# Shaping a nanobody against a HEPN domain-containing protein

A glutamate projects from a helix of the target, a HEPN domain-containing protein from the TACK group, and meets the backbone of a nanobody's first binding loop, CDR1. Nearby, CDR2 covers a hydrophobic patch with an acidic edge, while CDR3 lies among leucines and lysines.

Target sequence: MIDPYRRGWALRYLREAKAELEAARKMPYMAPSLILEAIRKARNAIYYSLGEPAFIENVVRENIEKPQAGNDPILKCLVEIEEMLQQLAQLEEVNEEKAMKQADSLIQLASEIVEAVIGEKVEE

Starting nanobody: QVQLVESGGGLVQAGGSLRLSCAASGSISFLTIMGWYRQAPGKERELVAAITPLGRAKYADSVKGRFTISRDNAKNTVYLQMNSLKPEDTAVYYCNFEKLVFGSTEGEPDEYWGKGTPVTVSS

Here is the predicted structure of the unmutated complex.
Amino acid sequence: MIDPYRRGWALRYLREAKAELEAARKMPYMAPSLILEAIRKARNAIYYSLGEPAFIENVVRENIEKPQAGNDPILKCLVEIEEMLQQLAQLEEVNEEKAMKQADSLIQLASEIVEAVIGEKVEE
Amino acid sequence: QVQLVESGGGLVQAGGSLRLSCAASGSISFLTIMGWYRQAPGKERELVAAITPLGRAKYADSVKGRFTISRDNAKNTVYLQMNSLKPEDTAVYYCNFEKLVFGSTEGEPDEYWGKGTPVTVSS
């Protein structure tokens, strides 16, 4: 069972991720940075739902460097999200419409994971 | 290169059932939404159902309760079980795989479409 502190942060990060993506729709000038931050917050929501964020981040980093035979679907999600964030941070230009769609899908996936962990539905 | 191969379409009487399958040839990112779309003659292509990597499904209102989407991640395959078929379900059904993240290889597409499999539901 998740403790109230981590539950609270996980839910807050999901709400903020959704709000930042909506703001990106309204502010095209700021959209690339808002999209990136929304994805980071969706990732953080998953981290907080699973455990101590620094520990989870370390496990993810280890699996990027030395992929293991583990079949944890959530870990696979986190590894691929982290790889995407690293690629986006290095791009000079991002296709905003594509990135918006991908961020929307990733936030929805993060909500699915958090809901599974906390045992209750998270409103979109 | 990834190719999507649909199967299971055909002609069926109203009230009948069909099961569509769509398998990917090649390597597919785990962060992929798999889905089914359909297009009837003279109409826009519409989403029928989609399923996330972890198994959460979403359906068009017109098919809720009658259609069930599922996926087999080990086989990179998505299925659509269509029950209680109606003539208005007549369409070409397309599978779609959409990546949630950028690929690591420059020039790779972020989504794939099948060629389509016709479904005809007679009265």
């Amino acid at each position: 069972m998740i403790d109230p502190y981590r539950r609270g942060w996980a839910l807050r990060y999901l709400r903020e991720a959704k709000a930042e993506l909506e703001a990106a729709r309204k502010m095209p000038y700021m959209a690339p940075s808002l999209i990136l931050e929304a994805i980071r917050k969706a990732r953080n929501a998953i981290y907080y739902s699973l455990g101590e964020p620094a520990f989870i981040e370390n496990v993810v980093r280890e699996n990027i460097e030395k992929p293991q035979a583990g079949n944890d679907p959530i870990l696979k999600c986190l590894v691929e999200i982290e790889e995407m964030l690293q690629q986006l941070a290095q791009l000079e230009e991002v296709n905003e419409e594509k990135a918006m769609k991908q961020a929307d899908s990733l936030i929805q996936l993060a909500s699915e994971i958090v809901e599974a962990v906390i045992g209750e539905k998270v409103e979109e | 290169q990834v190719q999507l191969v649909e199967s299971g379409g055909g002609l069926v009487q109203a009230g009948g059932s069909l099961r569509l399958s769509c398998a990917a040839s090649g390597s597919i990112s785990f962060l992929t939404i798999m889905g089914w779309y359909r297009q009837a003659p003279g109409k826009e292509r519409e989403l029928v159902a989609a399923i996330t990597p972890l198994g959460r499904a979403k359906y068009a209102d017109s098919v809720k309760g009658r259609f069930t989407i599922s996926r087999d991640n080990a086989k990179n395959t998505v299925y659509l079980q269509m029950n209680s078929l109606k003539p208005e379900d007549t369409a070409v059904y397309y599978c779609n795989f959409e990546k949630l993240v950028f690929g690591s290889t420059e020039g790779e597409p972020d989504e794939y479409w099948g060629k389509g499999t016709p479904v005809t539901v007679s009265s």

Every complex described here is a computed model, so the contacts and binding outcomes are predictions, not measurements. Each variant is made from the working design, the best so far, and compared with it.

## The loops around Glu80 and the hydrophobic patch

The predicted effect of Leu31Gln/Ser104Lys is negative. Binder Leu31 rests against target Cys77 and that glutamate, Glu80, while binder Ser104 only grazes target Gln87. The variant cannot be placed reliably, but a polar amide is plausibly a poor substitute for leucine's hydrocarbon surface.

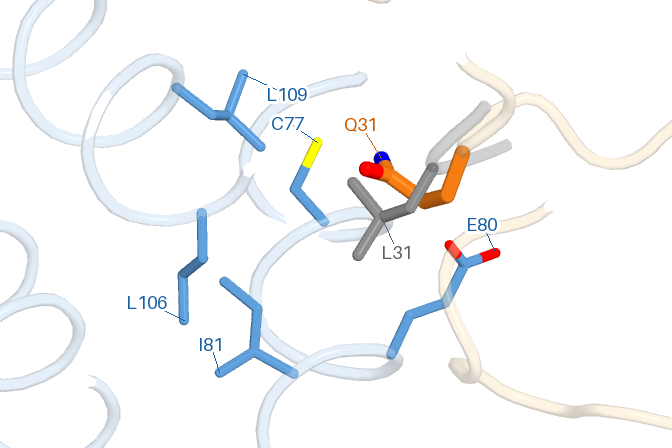
Leu31Gln near target Cys77, Glu80 and Ile81, with the old side chain gray, the new one orange and target residues blue. Dashes in these pictures mark polar contacts in a single prediction; a bond that most other predictions lack is treated as absent in the text.

Glu98Gln/Phe102Met is a poorer predicted binder. In the working design, Glu98 forms a salt bridge with target Lys101, and Phe102 lies against target Leu88, Leu91 and Gln102. Charge and ring disappear together, and no dependable geometry shows which loss matters.

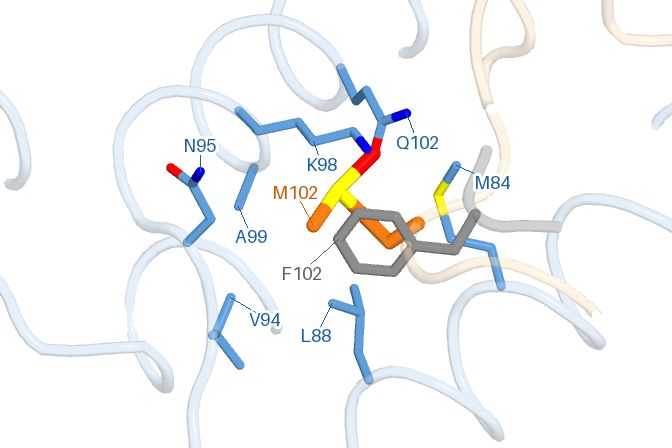
Phe102Met among target Met84, Leu88 and Gln102.

With Glu98Trp/Gly103Tyr, predicted binding is about unchanged, and the starting nanobody remains the working design. Tryptophan cannot keep the salt bridge to target Lys101, and tyrosine replaces a glycine that skims target Gln87. The new contacts are uncertain, but the bridge appears either dispensable or compensated.

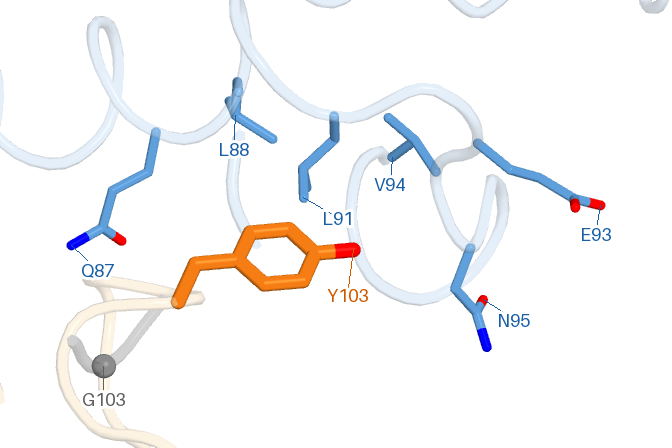
Gly103Tyr, overlaid on the working design's pose, near target Gln87, Leu88 and Leu91.

Leu54Gln/Ser104His makes the modelled interface deteriorate. Binder Leu54 covers the hydrophobic patch of target Pro73, Leu109 and Ile113, whereas Ser104 is peripheral. Putting an amide on that patch is the likelier cause, although the variant's placement is unresolved.

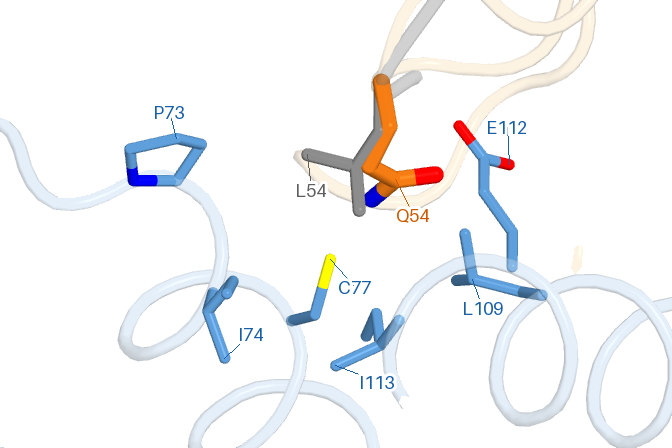
Leu54Gln, overlaid on the working design's pose, beside target Pro73, Leu109 and Ile113.

For Leu31Arg/Thr52Ala, the predicted effect is negative. Binder Thr52 touches and hydrogen-bonds to target Glu112, using a hydroxyl that alanine lacks. Arginine might seem suited to target Glu80, but it replaces a leucine that also covers Cys77. No reliable pose emerges, and either mutation could be responsible.

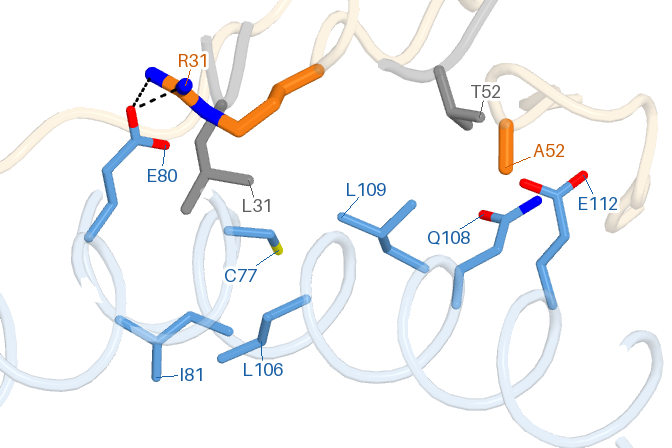
Leu31Arg/Thr52Ala with target Cys77, Glu80 and Glu112.

Leu31Phe alone gives a poorer predicted binder. Phenylalanine is also hydrophobic, yet the variant finds no convincing fit. The space beside target Cys77 and Glu80 therefore seems to select for leucine's size and shape as well as its nonpolar character.

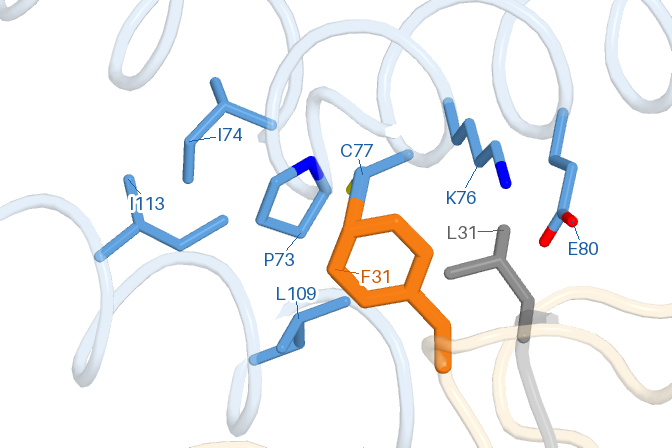
Leu31Phe near target Pro73, Cys77 and Glu80.

## The charged flanks and the CDR3 tip

With Ser29Arg/Glu98Phe, the modelled interface improves greatly. Binder Ser29 offers target Glu80 a hydrogen bond; the longer, positive Arg29 lies along it and forms salt bridges with Glu80 and Glu83. Binder Phe98 trades the bridge to target Lys101 for packing against Lys101 and Gln102, whose methylene groups can support a ring.

Elsewhere, binder Lys99 gains a backbone hydrogen bond to target Gln102 and Val101 reaches target Glu80, while Asp110 loses its bridge to target Lys98. Neither mutation can be credited alone, and both enter the working design.

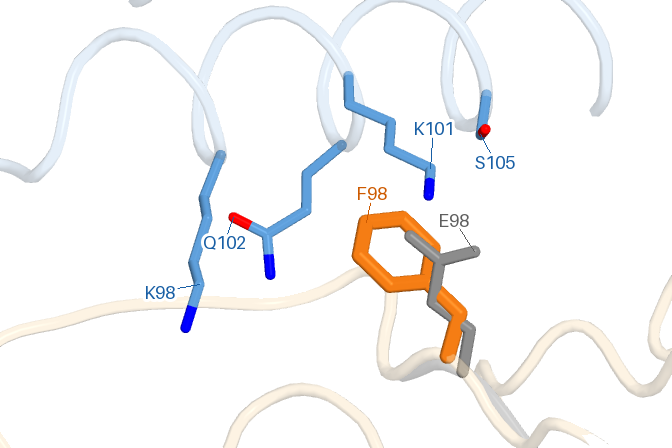
Glu98Phe beside target Lys98, Lys101 and Gln102.

The predicted effect of Ser104Leu is positive. Binder Ser104 now rests on target Leu91, but its replacement makes no persistent target contact, so the contacts do not explain the gain. Leu104 is carried forward.

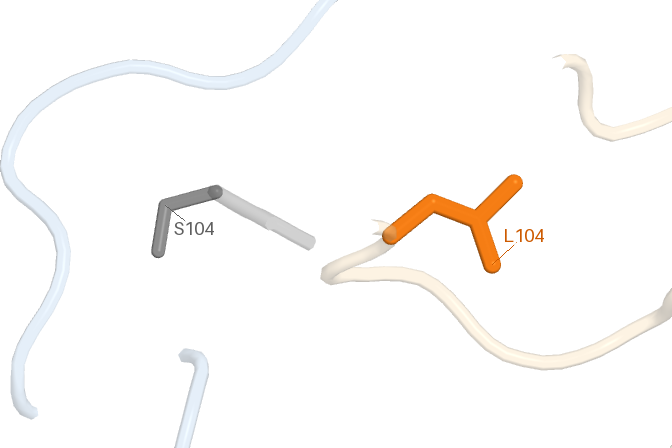
Ser104Leu, with the previous binder overlaid on the new pose and no target residue near enough to draw.

Phe102Leu yields a poorer predicted binder. At this stage the binder's ring touches target Ile39, Met84, Leu88, Ala99 and Gln102. Leucine keeps Leu88, Ala99 and Gln102 but loses Ile39 and Met84, suggesting that it is too small to fill the space in this loop arrangement.

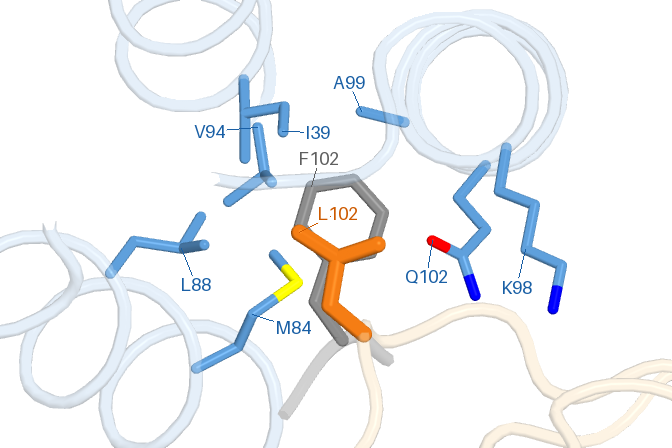
Phe102Leu among target Ile39, Met84, Leu88 and Ala99.

Under Leu31Arg/Phe102Leu, the modelled interface deteriorates sharply. Binder Leu31 sits against target Cys77, Glu80 and Ile81, and the variant has no trustworthy pose. Since the decline exceeds that from Phe102Leu alone, arginine probably adds its own penalty by bringing charge into a partly nonpolar site.

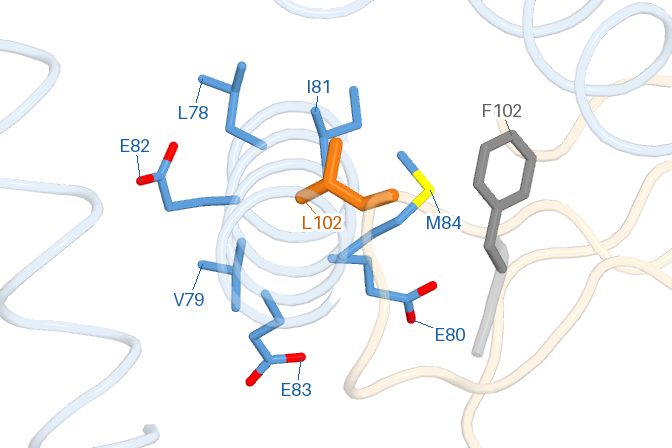
Phe102Leu, overlaid on the working design's pose, with target residues Leu78 through Met84.

Phe30Glu/Leu54Arg has a strongly negative predicted effect. Binder Phe30 covers target Pro73, Lys76 and Cys77, while Leu54 covers target Pro73, Cys77, Leu109 and Ile113. Where the replacements settle is unclear, but charged groups are costly to strip of water, and this largely hydrophobic surface probably offers little in return.

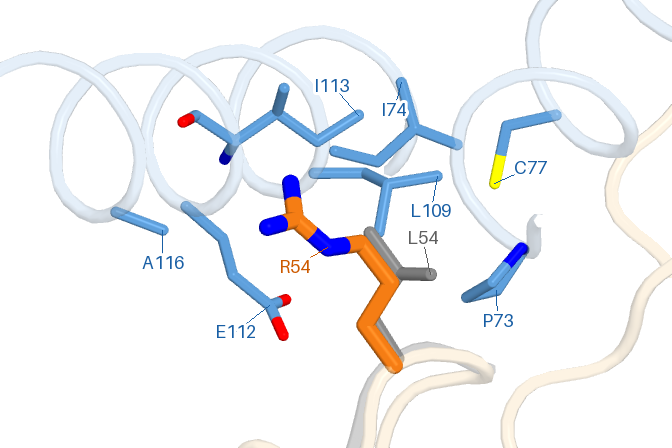
Leu54Arg, overlaid on the working design's pose, near target Pro73, Cys77, Leu109 and Ile113.

## CDR3 along target Gln102

Lys99Glu/Val101Gly is a far better predicted binder. Position 99 loses its backbone hydrogen bond to target Gln102, and position 101 gives up packing against target Glu80 and Met84. Instead, the backbones of binder Gly101 and Phe102 bond to Gln102, and Leu100 leans against it. Binder Phe102 leaves target Ile39, Met84 and Leu88, while Arg29 gains a hydrogen bond to the backbone of target Glu80.

Glycine's flexibility may let the loop settle differently, and glutamate may suit the nearby target lysines. Their contributions cannot be separated, and both join the working design.

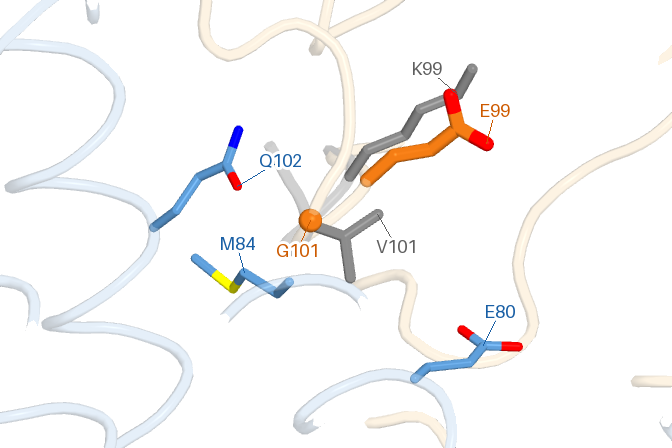
Lys99Glu/Val101Gly with target Glu80, Met84 and Gln102.

The predicted effect of Arg29Asp/Phe98Asp is strongly negative. Binder Asp29 places a negative charge beside target Glu80, where arginine supplies attraction. Binder Asp98 forms salt bridges with target Lys98 and Lys101 and a hydrogen bond to Gln102, yet the binder's Gly101, Gly103 and Thr105 lose their backbone bonds to target Gln102 or Lys98. Repulsion, lost packing and a disturbed loop apparently outweigh the new charge pairs.

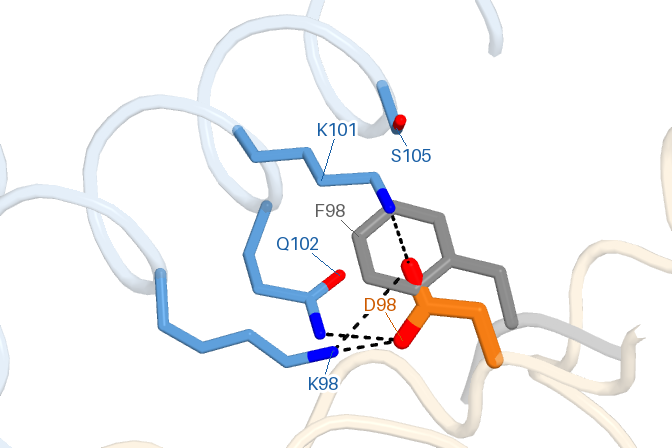
Phe98Asp beside target Lys98, Lys101 and Gln102.

With Arg56His/Gly101His, the modelled interface deteriorates greatly. Binder His56 still contacts target Glu112 but lacks arginine's salt bridge to Glu115. His101 keeps the backbone bond to target Gln102, but binder Phe102 shifts its own to target Gln87, and Leu100 moves from target Leu106 to Met84. Both the lost charge and the added bulk could contribute.

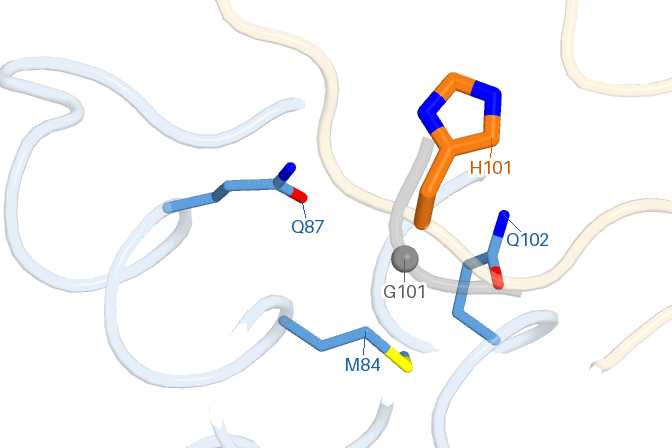
Gly101His near target Met84, Gln87 and Gln102.

## The surface between target Pro73 and Glu112

Phe30Val is a poorer predicted binder. Valine retains the backbone bond to target Glu80 and contact with Lys76, but falls short of Pro73 and Cys77. Binder Leu54 and Thr52 also lose packing against target Cys77 and Glu112, respectively, although Pro53 gains contact with target Leu109. The large ring seems to help seat both loops.

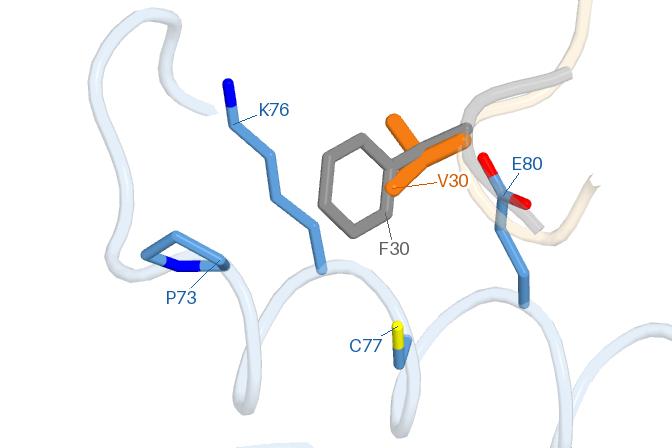
Phe30Val beside target Pro73, Lys76, Cys77 and Glu80.

Pro53Gly/Pro109Lys has a negative predicted effect. Binder position 53 loses a glancing contact with target Leu109, and position 109 only brushes target Lys98 with either side chain. However, binder Thr52 loses its hold on target Glu112, and Arg56 loses its backbone bond there. Proline's rigidity at position 53 may organize these neighbours, though that mutation is not tested alone.

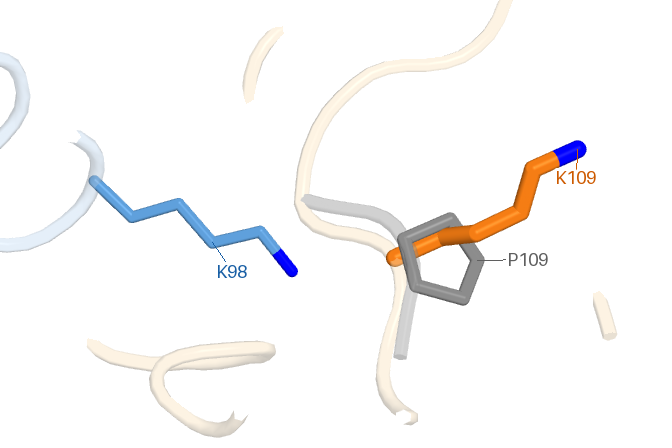
Pro109Lys near target Lys98.

## Side chains along CDR3

The predicted effect of Gly107Phe is roughly neutral, and the working design keeps glycine. That glycine scarcely reaches target Lys98, and the added ring finds no lasting partner, so its hydrophobic surface apparently goes unused.

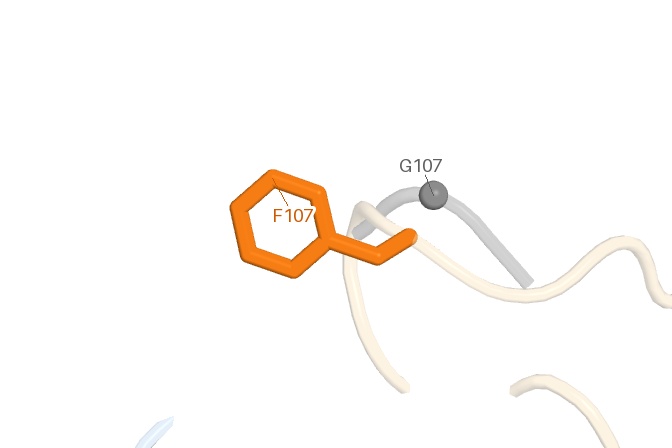
Gly107Phe, with no target residue near enough to draw.

Phe102Leu, made in the present working design, leaves predicted binding about the same and is not adopted. Either residue bonds to target Gln102 through its backbone, although binder Thr105 loses its backbone bond to target Lys98. The earlier penalty for this mutation probably reflects ring packing that the rearranged loop no longer uses. A mutation's effect depends on the design that receives it.

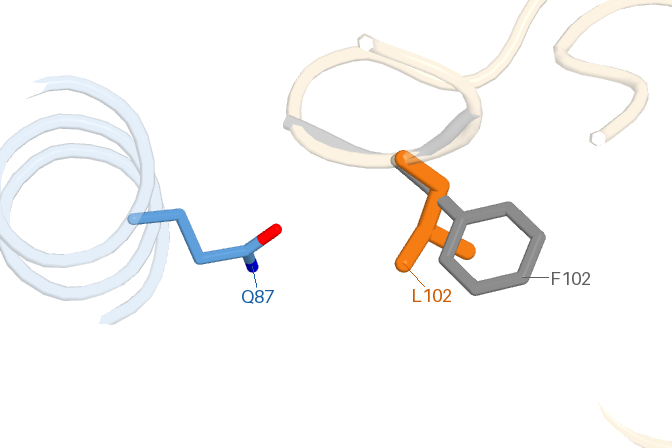
Phe102Leu near target Gln87.

## The whole interface

The best design overall carries Ser29Arg/Glu98Phe/Lys99Glu/Val101Gly/Ser104Leu and is a far better predicted binder than the starting nanobody.

Final sequence: QVQLVESGGGLVQAGGSLRLSCAASGSIRFLTIMGWYRQAPGKERELVAAITPLGRAKYADSVKGRFTISRDNAKNTVYLQMNSLKPEDTAVYYCNFFELGFGLTEGEPDEYWGKGTPVTVSS

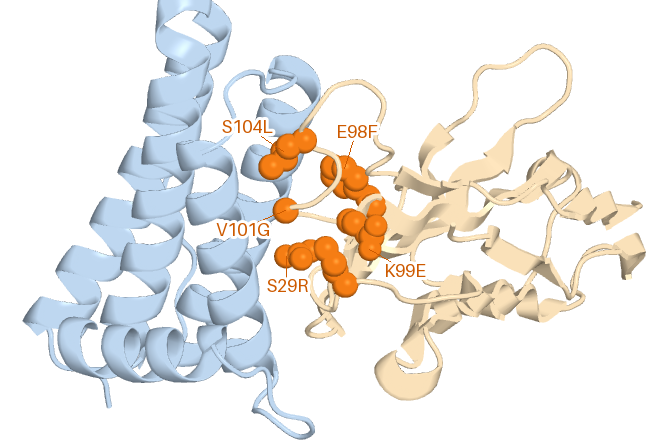
The final complex, with the target pale blue, the binder pale orange and side chains that differ from the start as orange spheres.

In CDR1 and CDR2, the predictions favor a hydrophobic centre with positive flanks. Binder position 30 suits an aromatic ring, and positions 31 and 54 suit leucine, together covering the surface around target Pro73, Cys77 and Leu109. Arg29 pairs with target Glu80 and Glu83. Thr52 and Arg56, perhaps braced by Pro53, engage target Glu112, with the arginine also reaching Glu115.

In CDR3, they favor Phe98 against target Lys101 and Gln102, Leu100 against target Ser105 and Leu106, and Leu104, which now rests on target Leu88 and Ala99. Glycine at binder position 101, alongside Glu99, accompanies a loop whose backbone bonds to target Gln102 and Lys98. In that arrangement, binder positions 102 and 107 tolerate the substitutions tried.

The predictions argue against polar or charged residues in the hydrophobic centre, a ring at binder position 31, an acid facing target Glu80, and changes that pull the CDR3 backbone from its partners, even when they add salt bridges.